Mutating a minibinder against a Mucorineae cyclin domain

How can a small helical protein cover a surface of leucines, isoleucines and phenylalanines while accommodating the charged groups around it? That was the problem posed by this site on a cyclin domain-containing protein from Mucorineae. All structures and binding effects described here were computed, and none has been tested by experiment.

Target sequence: MTLCDLIPKRQITYRSLPELIFFIHKVSHQTQINCQTLLVALIYLYRAKSRLSKRVIGSDDTPHRLFLGSILIASKFLWDSTWIHLPLTNRWLCEISRMYSIEEMNQIESAFLKLIQYKCWIDHKDLNDFVFLHRQDFFI

Starting binder sequence: MLQYIILGLIVPEAGALGGKEGKKFLESYRKMNKKERKVKLLEIEIMLIQYSIKYDDLSEEEKQESYKEIEKVREKIKKIKNN

In silico complex, binder last:
């Protein structure tokens, strides 16, 4: 049993955009996730977005769940394909985020995989096409 | 720098399904010119430092370094806005 299996000391309402930005940045920093993994996670979020009902209003923590699921799967996919960096574990991510139990994190992962229909494969062409398609957003 | 750009895109996409604020942010960002985007990203950097001071249990020395960093970023913003 870890500390992430306990009720969190404090709950921040995650409805505000600044609080979401802080959560995402803090988790990204503490996991030391690199730009490639973040880019893959972003592609997964685009895939997930196209499959969600527009009428469904998510819970206050839907963005947090989507983010955590996307980086978990991106990290594991890149480890499986490259063997360069050890993947994030569900337990480590629980400890860092301090929002969810290990059981909830496993559910977040499973739900995210179902959302993207288990289509985790991303090759060099997919990355290049995505960056080109969204080039206006990537350049200052 | 690229990491910040990617994170800036993740926020609205993660929020777009239930977060209208994230969608509005991305739409606004896409309309900004180069100068405005640079200022906006620096403002977000200040906000992140401020949240760290509030929530990360920093030592007094760490807080003082954070305040110095905020002032450095504010000076960058001033230089950009003045020219």

The 83-residue binder began with helix 1 against hydrophobic target residues such as I24, L38, L42 and F67. Helix 2 touched target L17 and D137, while helix 3 reached target I21, F22 and I140. Each step mutated the reference, meaning the best binder so far, and was compared with it.

Step 1. Let's talk about I10Q/R30H/M47A, which was predicted to hurt binding badly. In the binder, I10 had nestled among target I24, L38, L42, L45 and F67, R30 had formed a salt bridge with target D137, and M47 had covered target P18 and I21. The variant could not be placed reliably. A polar amide among hydrocarbons, a lost charge or a shortened side chain could each have been responsible.

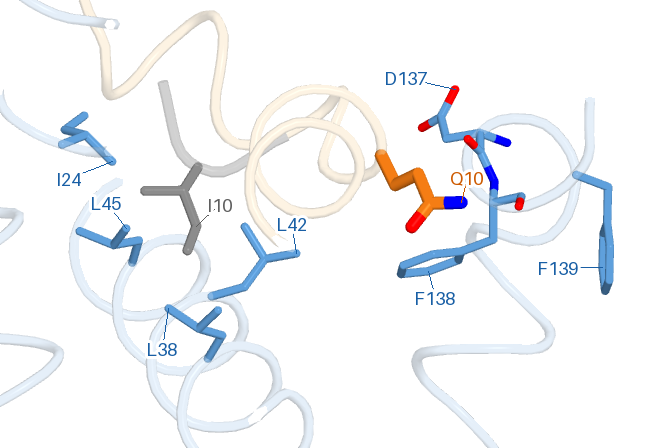
I10Q laid onto the earlier pose, with the old side chain gray, the new one orange and target residues, including I24, L38, L42 and L45, blue. In every panel, a dashed line is a polar contact in that particular model; the text counts only contacts that most of the models share.

Step 2. The E21S/K34E/Y55K variant was predicted to perform worse than the reference. Binder E21 had hydrogen-bonded to the backbone of target L17, while K34 had rested on target I140 and Y55 on target F22. With the new pose uncertain and the mutations made together, the cause remained open.

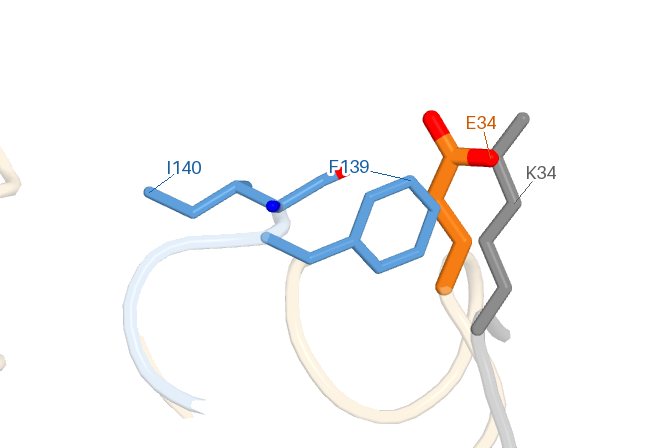
K34E beside target F139 and I140.

Step 3. For G8H, the model expected binding to rise, and the mutation was carried forward. Glycine in helix 1 had made no lasting contact, whereas histidine lay against target I140. The binder shifted, bringing its P12 onto target L42 and drawing its Q3 off target C35 and L38. The added ring probably helped, and replacing glycine may also have steadied the helix.

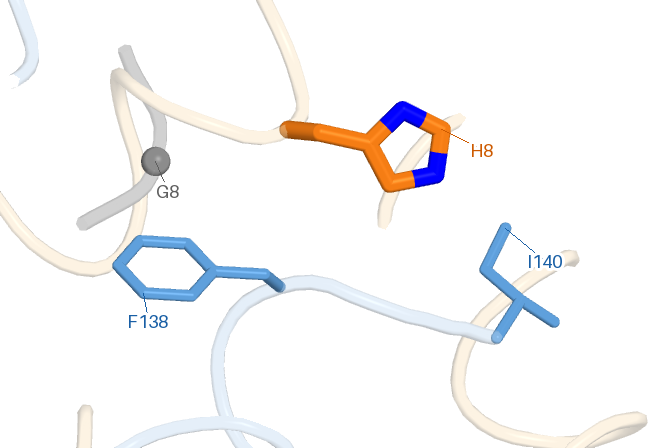
G8H near target F138 and I140, with the old binder laid onto the new pose.

Step 4. Against the reference, L26M was predicted to leave binding about unchanged, and it was not kept. Leucine in helix 2 had only grazed target Y46 and D137, while the more flexible methionine settled against D137. That gain may have been offset as the pose shifted and binder P12 and E13 left target L42.

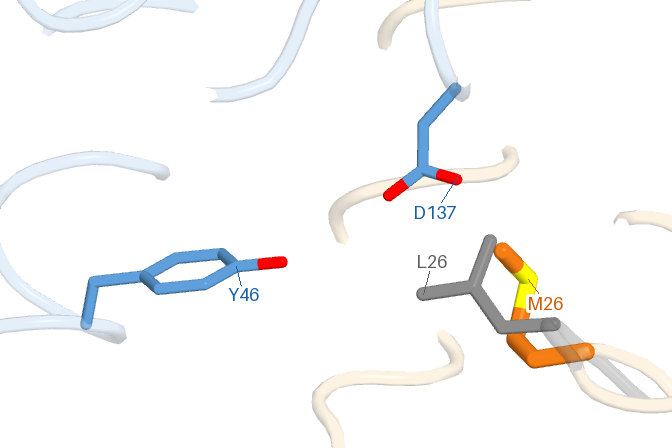
L26M with target Y46 and D137.

Step 5. Next came E21V, predicted to hurt binding severely. The helix 2 glutamate had leaned on target L17, but valine made no stable contact, and binder P12 slipped off target L42. Valine was presumably too short to reach, and its branched side chain is also less comfortable in a helix.

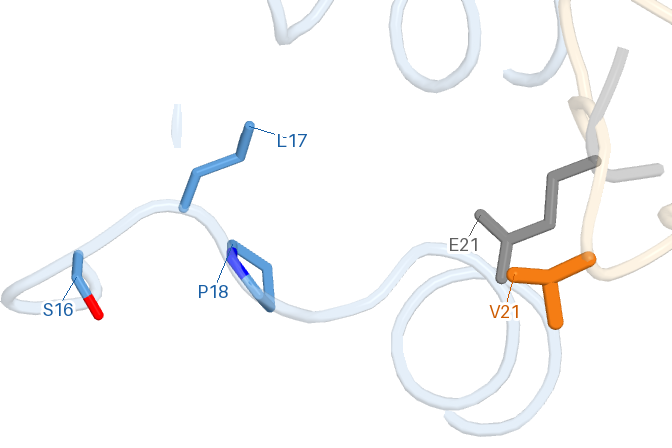
E21V near target S16, L17 and P18.

Step 6. The P12H variant performed far worse than the reference in the prediction. Proline in helix 1 had sat against target L42 and F138, and histidine held neither. The binder moved, and its L17 lost target P63. A polar ring may have been a poor match for those hydrophobic partners.

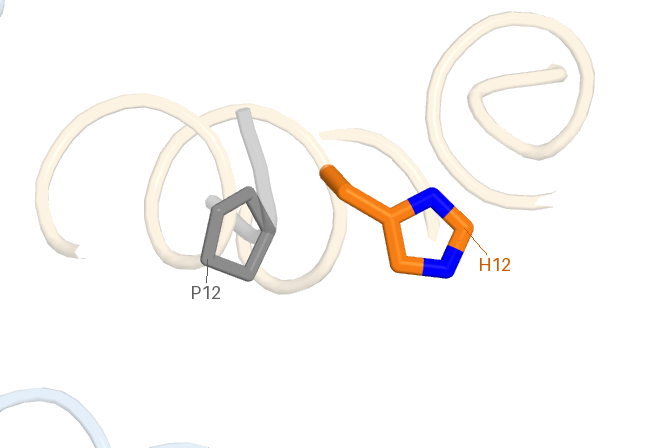
P12H with the old binder laid onto the new pose and no target residue close enough to draw.

Step 7. For P12K/L17K, the model expected binding to fall sharply. Besides the contacts of P12, this gave up those of binder L17 with target I24, L45, P63, L66 and F67. The binder adopted a different pose, with neither lysine engaged. The cost of burying charge was a likely reason, although the two mutations could not be separated.

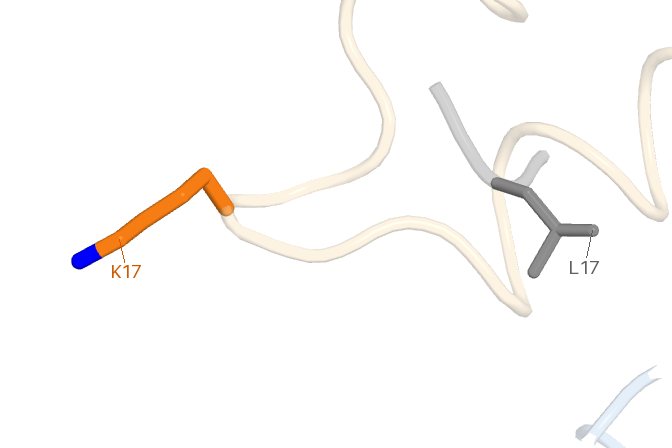
L17K with the old binder laid onto the new pose and no target residue close enough to draw.

Step 8. Against the reference, L9D/L48Y/S52A was predicted to make a much poorer binder. Binder L9 had packed against target C35, L38 and F138, L48 had met target I21, F22 and H25, and S52 had just brushed F22. No dependable pose emerged. A carboxylate in a greasy patch was one suspect, and crowding by tyrosine another.

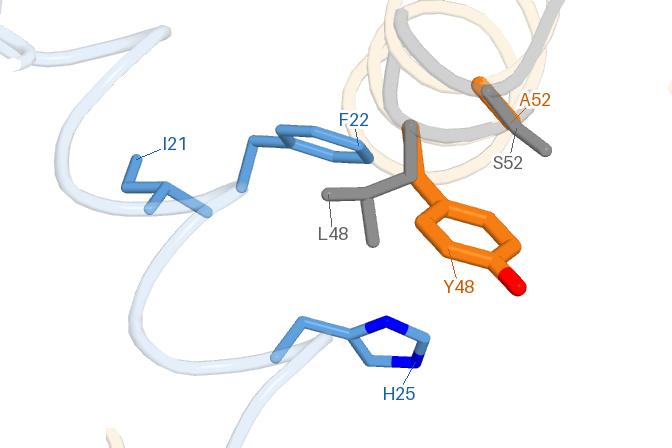
L48Y/S52A laid onto the earlier pose, beside target I21, F22 and H25.

Step 9. Consider I6Y, which was predicted to hurt binding. Isoleucine in helix 1 had rested on target L38, but tyrosine only skimmed target H25, and binder E13 lost target L42 as the pose shifted. The larger ring apparently could not use the same space.

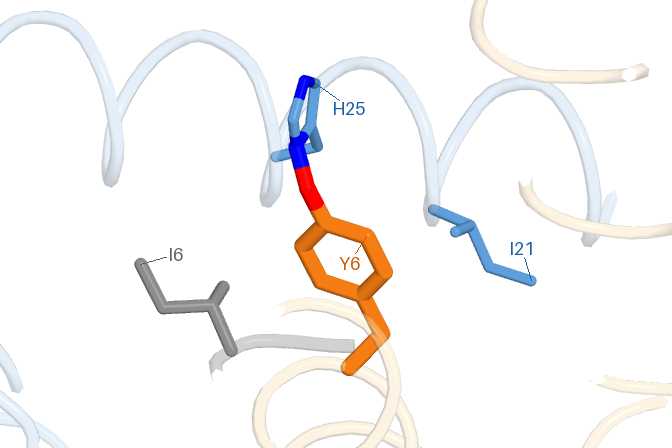
I6Y near target I21 and H25, with the old binder laid onto the new pose.

Step 10. The P12Q/Y51F variant was predicted to perform far worse than the reference. In helix 3, phenylalanine preserved the tyrosine's packing on target P18, E19 and F22. Glutamine gave up target L42 and F138 in a shifted pose, as histidine had, making position 12 the likelier culprit.

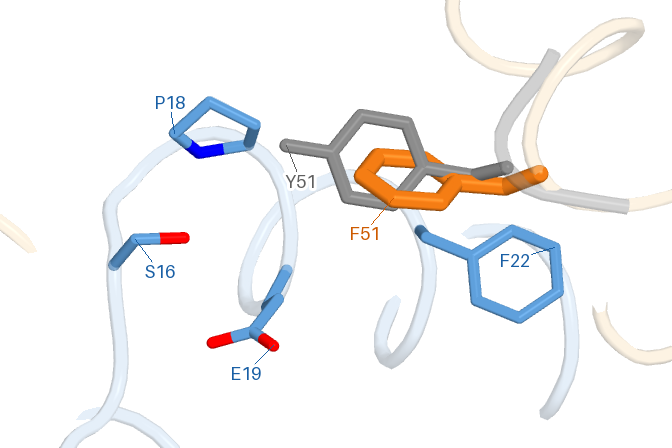
Y51F against target P18, E19 and F22.

Step 11. For R37K, the model expected binding to rise, and the mutation joined G8H in the reference. Arginine in helix 3 had hydrogen-bonded to the backbone of target Q136 and F139. Lysine kept the charge but bonded only to Q136, and binder L41 lost target I140. These contacts did not explain the improvement.

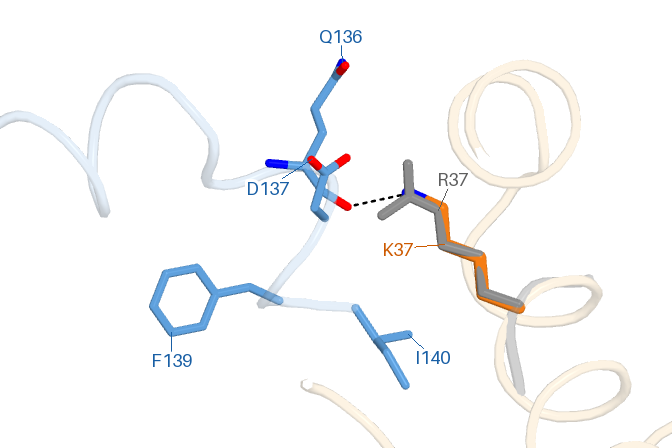
R37K with target Q136, D137, F139 and I140.

Step 12. Against the reference, L9A/S28E/Y51F was predicted to give a far poorer binder. Binder F51 again kept its partners, and position 28 made no firm contact before or after. Alanine at position 9 gave up the leucine's packing and merely grazed target L42 and F138, while binder L17 left target P63 and F67. Lost hydrophobic bulk was a plausible but unproven cause.

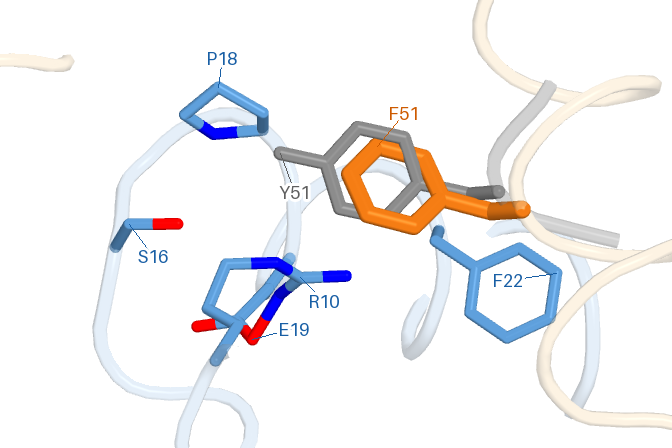
Y51F with target S16, P18, E19 and F22.

Step 13. Now take P12L/V39I, which was predicted to help binding and was carried forward. Proline had touched target L42, D137 and F138, yet neither new residue made a persistent contact. The pose shifted, letting binder Q3 hydrogen-bond to the backbone of target I33 while binder L17 lost target L45, P63 and F67. Leucine may have regularized helix 1, but the contacts offered no clear explanation, and V39I in helix 3 may have contributed. Losing proline's contacts evidently could not alone explain the earlier results at position 12.

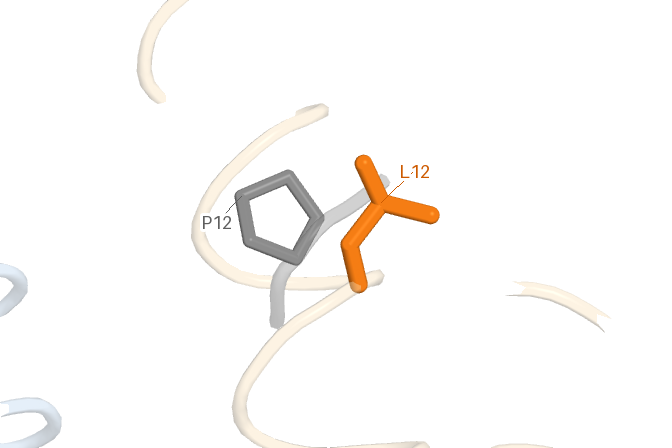
P12L with the old binder laid onto the new pose and no target residue close enough to draw.

Step 14. The E21N variant performed worse than the reference in the model. Like valine, asparagine failed to hold target L17, and binder R30 now lay near the like charge of target K49. Both replacements were shorter than glutamate and uncharged, so its reach, its charge or both may have mattered.

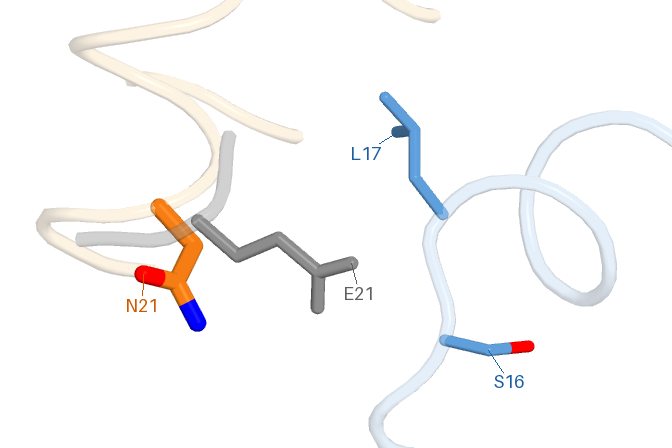
E21N near target S16 and L17.

Step 15. For L7F, the model expected binding to fall steeply. Leucine in helix 1 had fitted against target H25, S28 and L38. Phenylalanine kept H25 and picked up I24, which binder I10 lost. The rigid ring may have displaced its neighbor, suggesting that shape mattered as well as hydrophobicity.

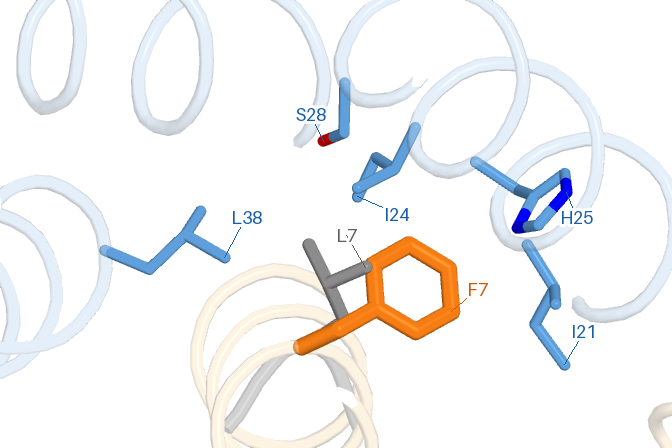
L7F among target I21, I24, H25, S28 and L38.

Step 16. Against the reference, D57E was predicted to leave binding essentially unchanged, and it was not kept. This loop aspartate had scarcely reached target R10, and glutamate found no regular partner. With the charge conserved, there was probably little to gain or lose.

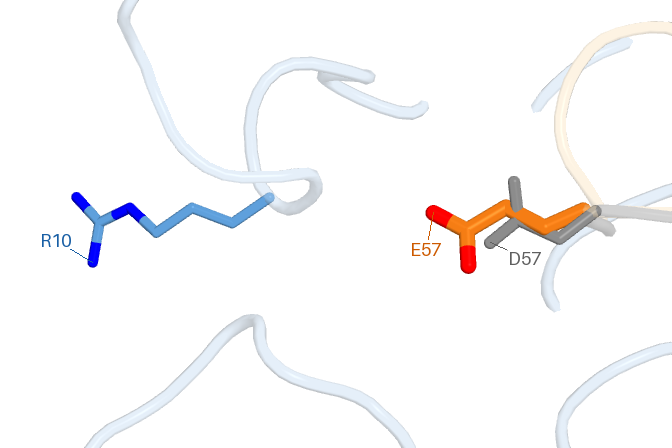
D57E near target R10.

Step 17. Let's turn to I10Y, predicted to hurt binding greatly. Isoleucine had occupied the pocket lined by target I24, L38, L42, L45 and F67, whereas tyrosine made only glancing contact with target I21 and I24. Together with step 1, this suggested that the pocket suited a compact, nonpolar side chain.

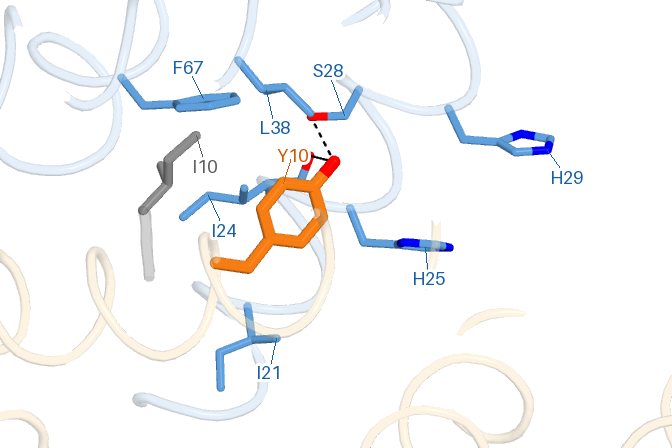
I10Y with target I21, I24, L38 and F67.

Step 18. The D56N variant was predicted to perform far worse than the reference. The loop aspartate had formed a salt bridge with target K26, but asparagine only brushed K26 and F22. Because the two side chains are nearly the same size, the lost negative charge was the most likely cause.

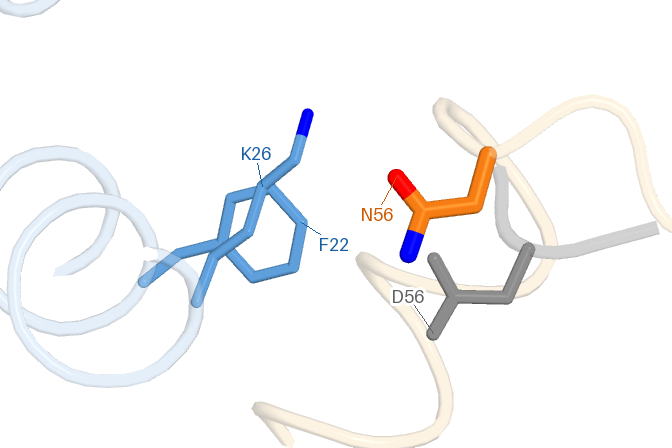
D56N beside target F22 and K26.

Step 19. For E13I/L26M/Y29W, the model expected binding to rise, and all three mutations were kept. Binder E13 had hydrogen-bonded to target Y46 and paired with target K49. In the shifted pose, isoleucine instead packed against target L38, L42, L45 and F67, pocket residues previously covered by binder I10. Binder Y29 had hardly touched target I140, but W29 and M26 both lay against target D137, and W29 and H8 hydrogen-bonded to its backbone. Hydrophobic burial and new hydrogen bonds probably outweighed the lost salt bridge, although no single mutation could be credited.

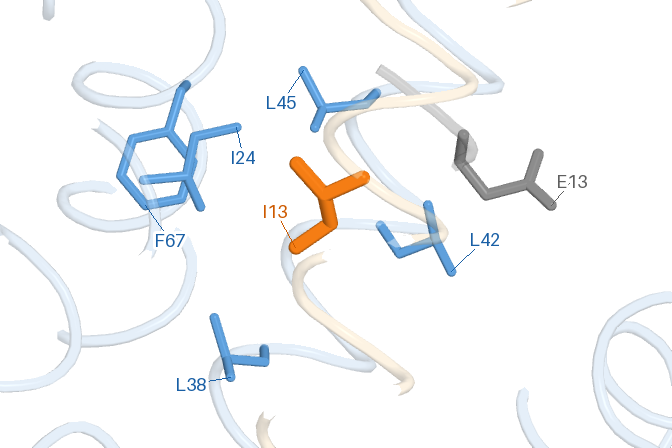
E13I among target L38, L42, L45 and F67, with the old binder laid onto the new pose.

The best design overall was the one from step 19, carrying G8H/P12L/E13I/L26M/Y29W/R37K/V39I. It was predicted to bind far better than the start, with a confidently modeled interface in which binder L12 now touched target L42, D137 and F138.

Final binder sequence: MLQYIILHLIVLIAGALGGKEGKKFMESWRKMNKKEKKIKLLEIEIMLIQYSIKYDDLSEEEKQESYKEIEKVREKIKKIKNN

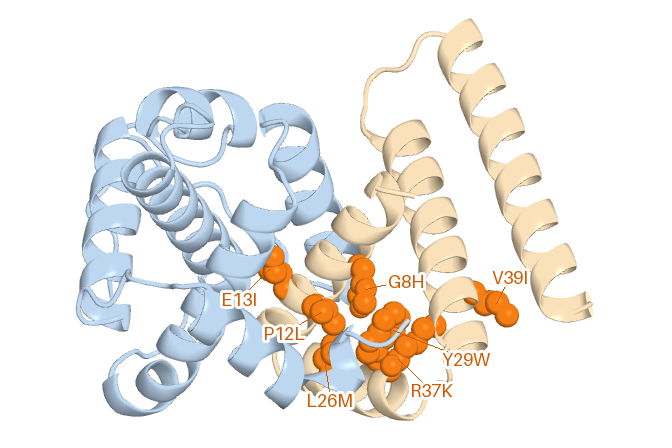
The final complex, with the target pale blue, the binder pale orange and side chains differing from the start as orange spheres.

The predictions favored an aliphatic face on binder helix 1. In the final model, binder I13 and L17 covered the pocket around target L45 and F67, L9 met target C35, L38 and L39, and I10 lay against target I24, H25 and S28. On helix 3, M47, L48, Y51 and Y55 supplied nonpolar and aromatic cover for target P18, I21 and F22.

Around this core, the predictions favored aspartate at binder position 56 for target K26 and glutamate at 21 for target L17. The best design also met the stretch from target Q136 to I140 with hydrogen-bond donors at binder positions 8, 29 and 37, and a salt bridge from R30. The predictions argued against aromatic rings at binder positions 6, 7 and 10, polar residues at 12, shorter neutral residues at 21 and loss of charge at 56. Less certainly, since those mutations came in groups, they also disfavored shrinking position 9 or placing charge at 9 or 17.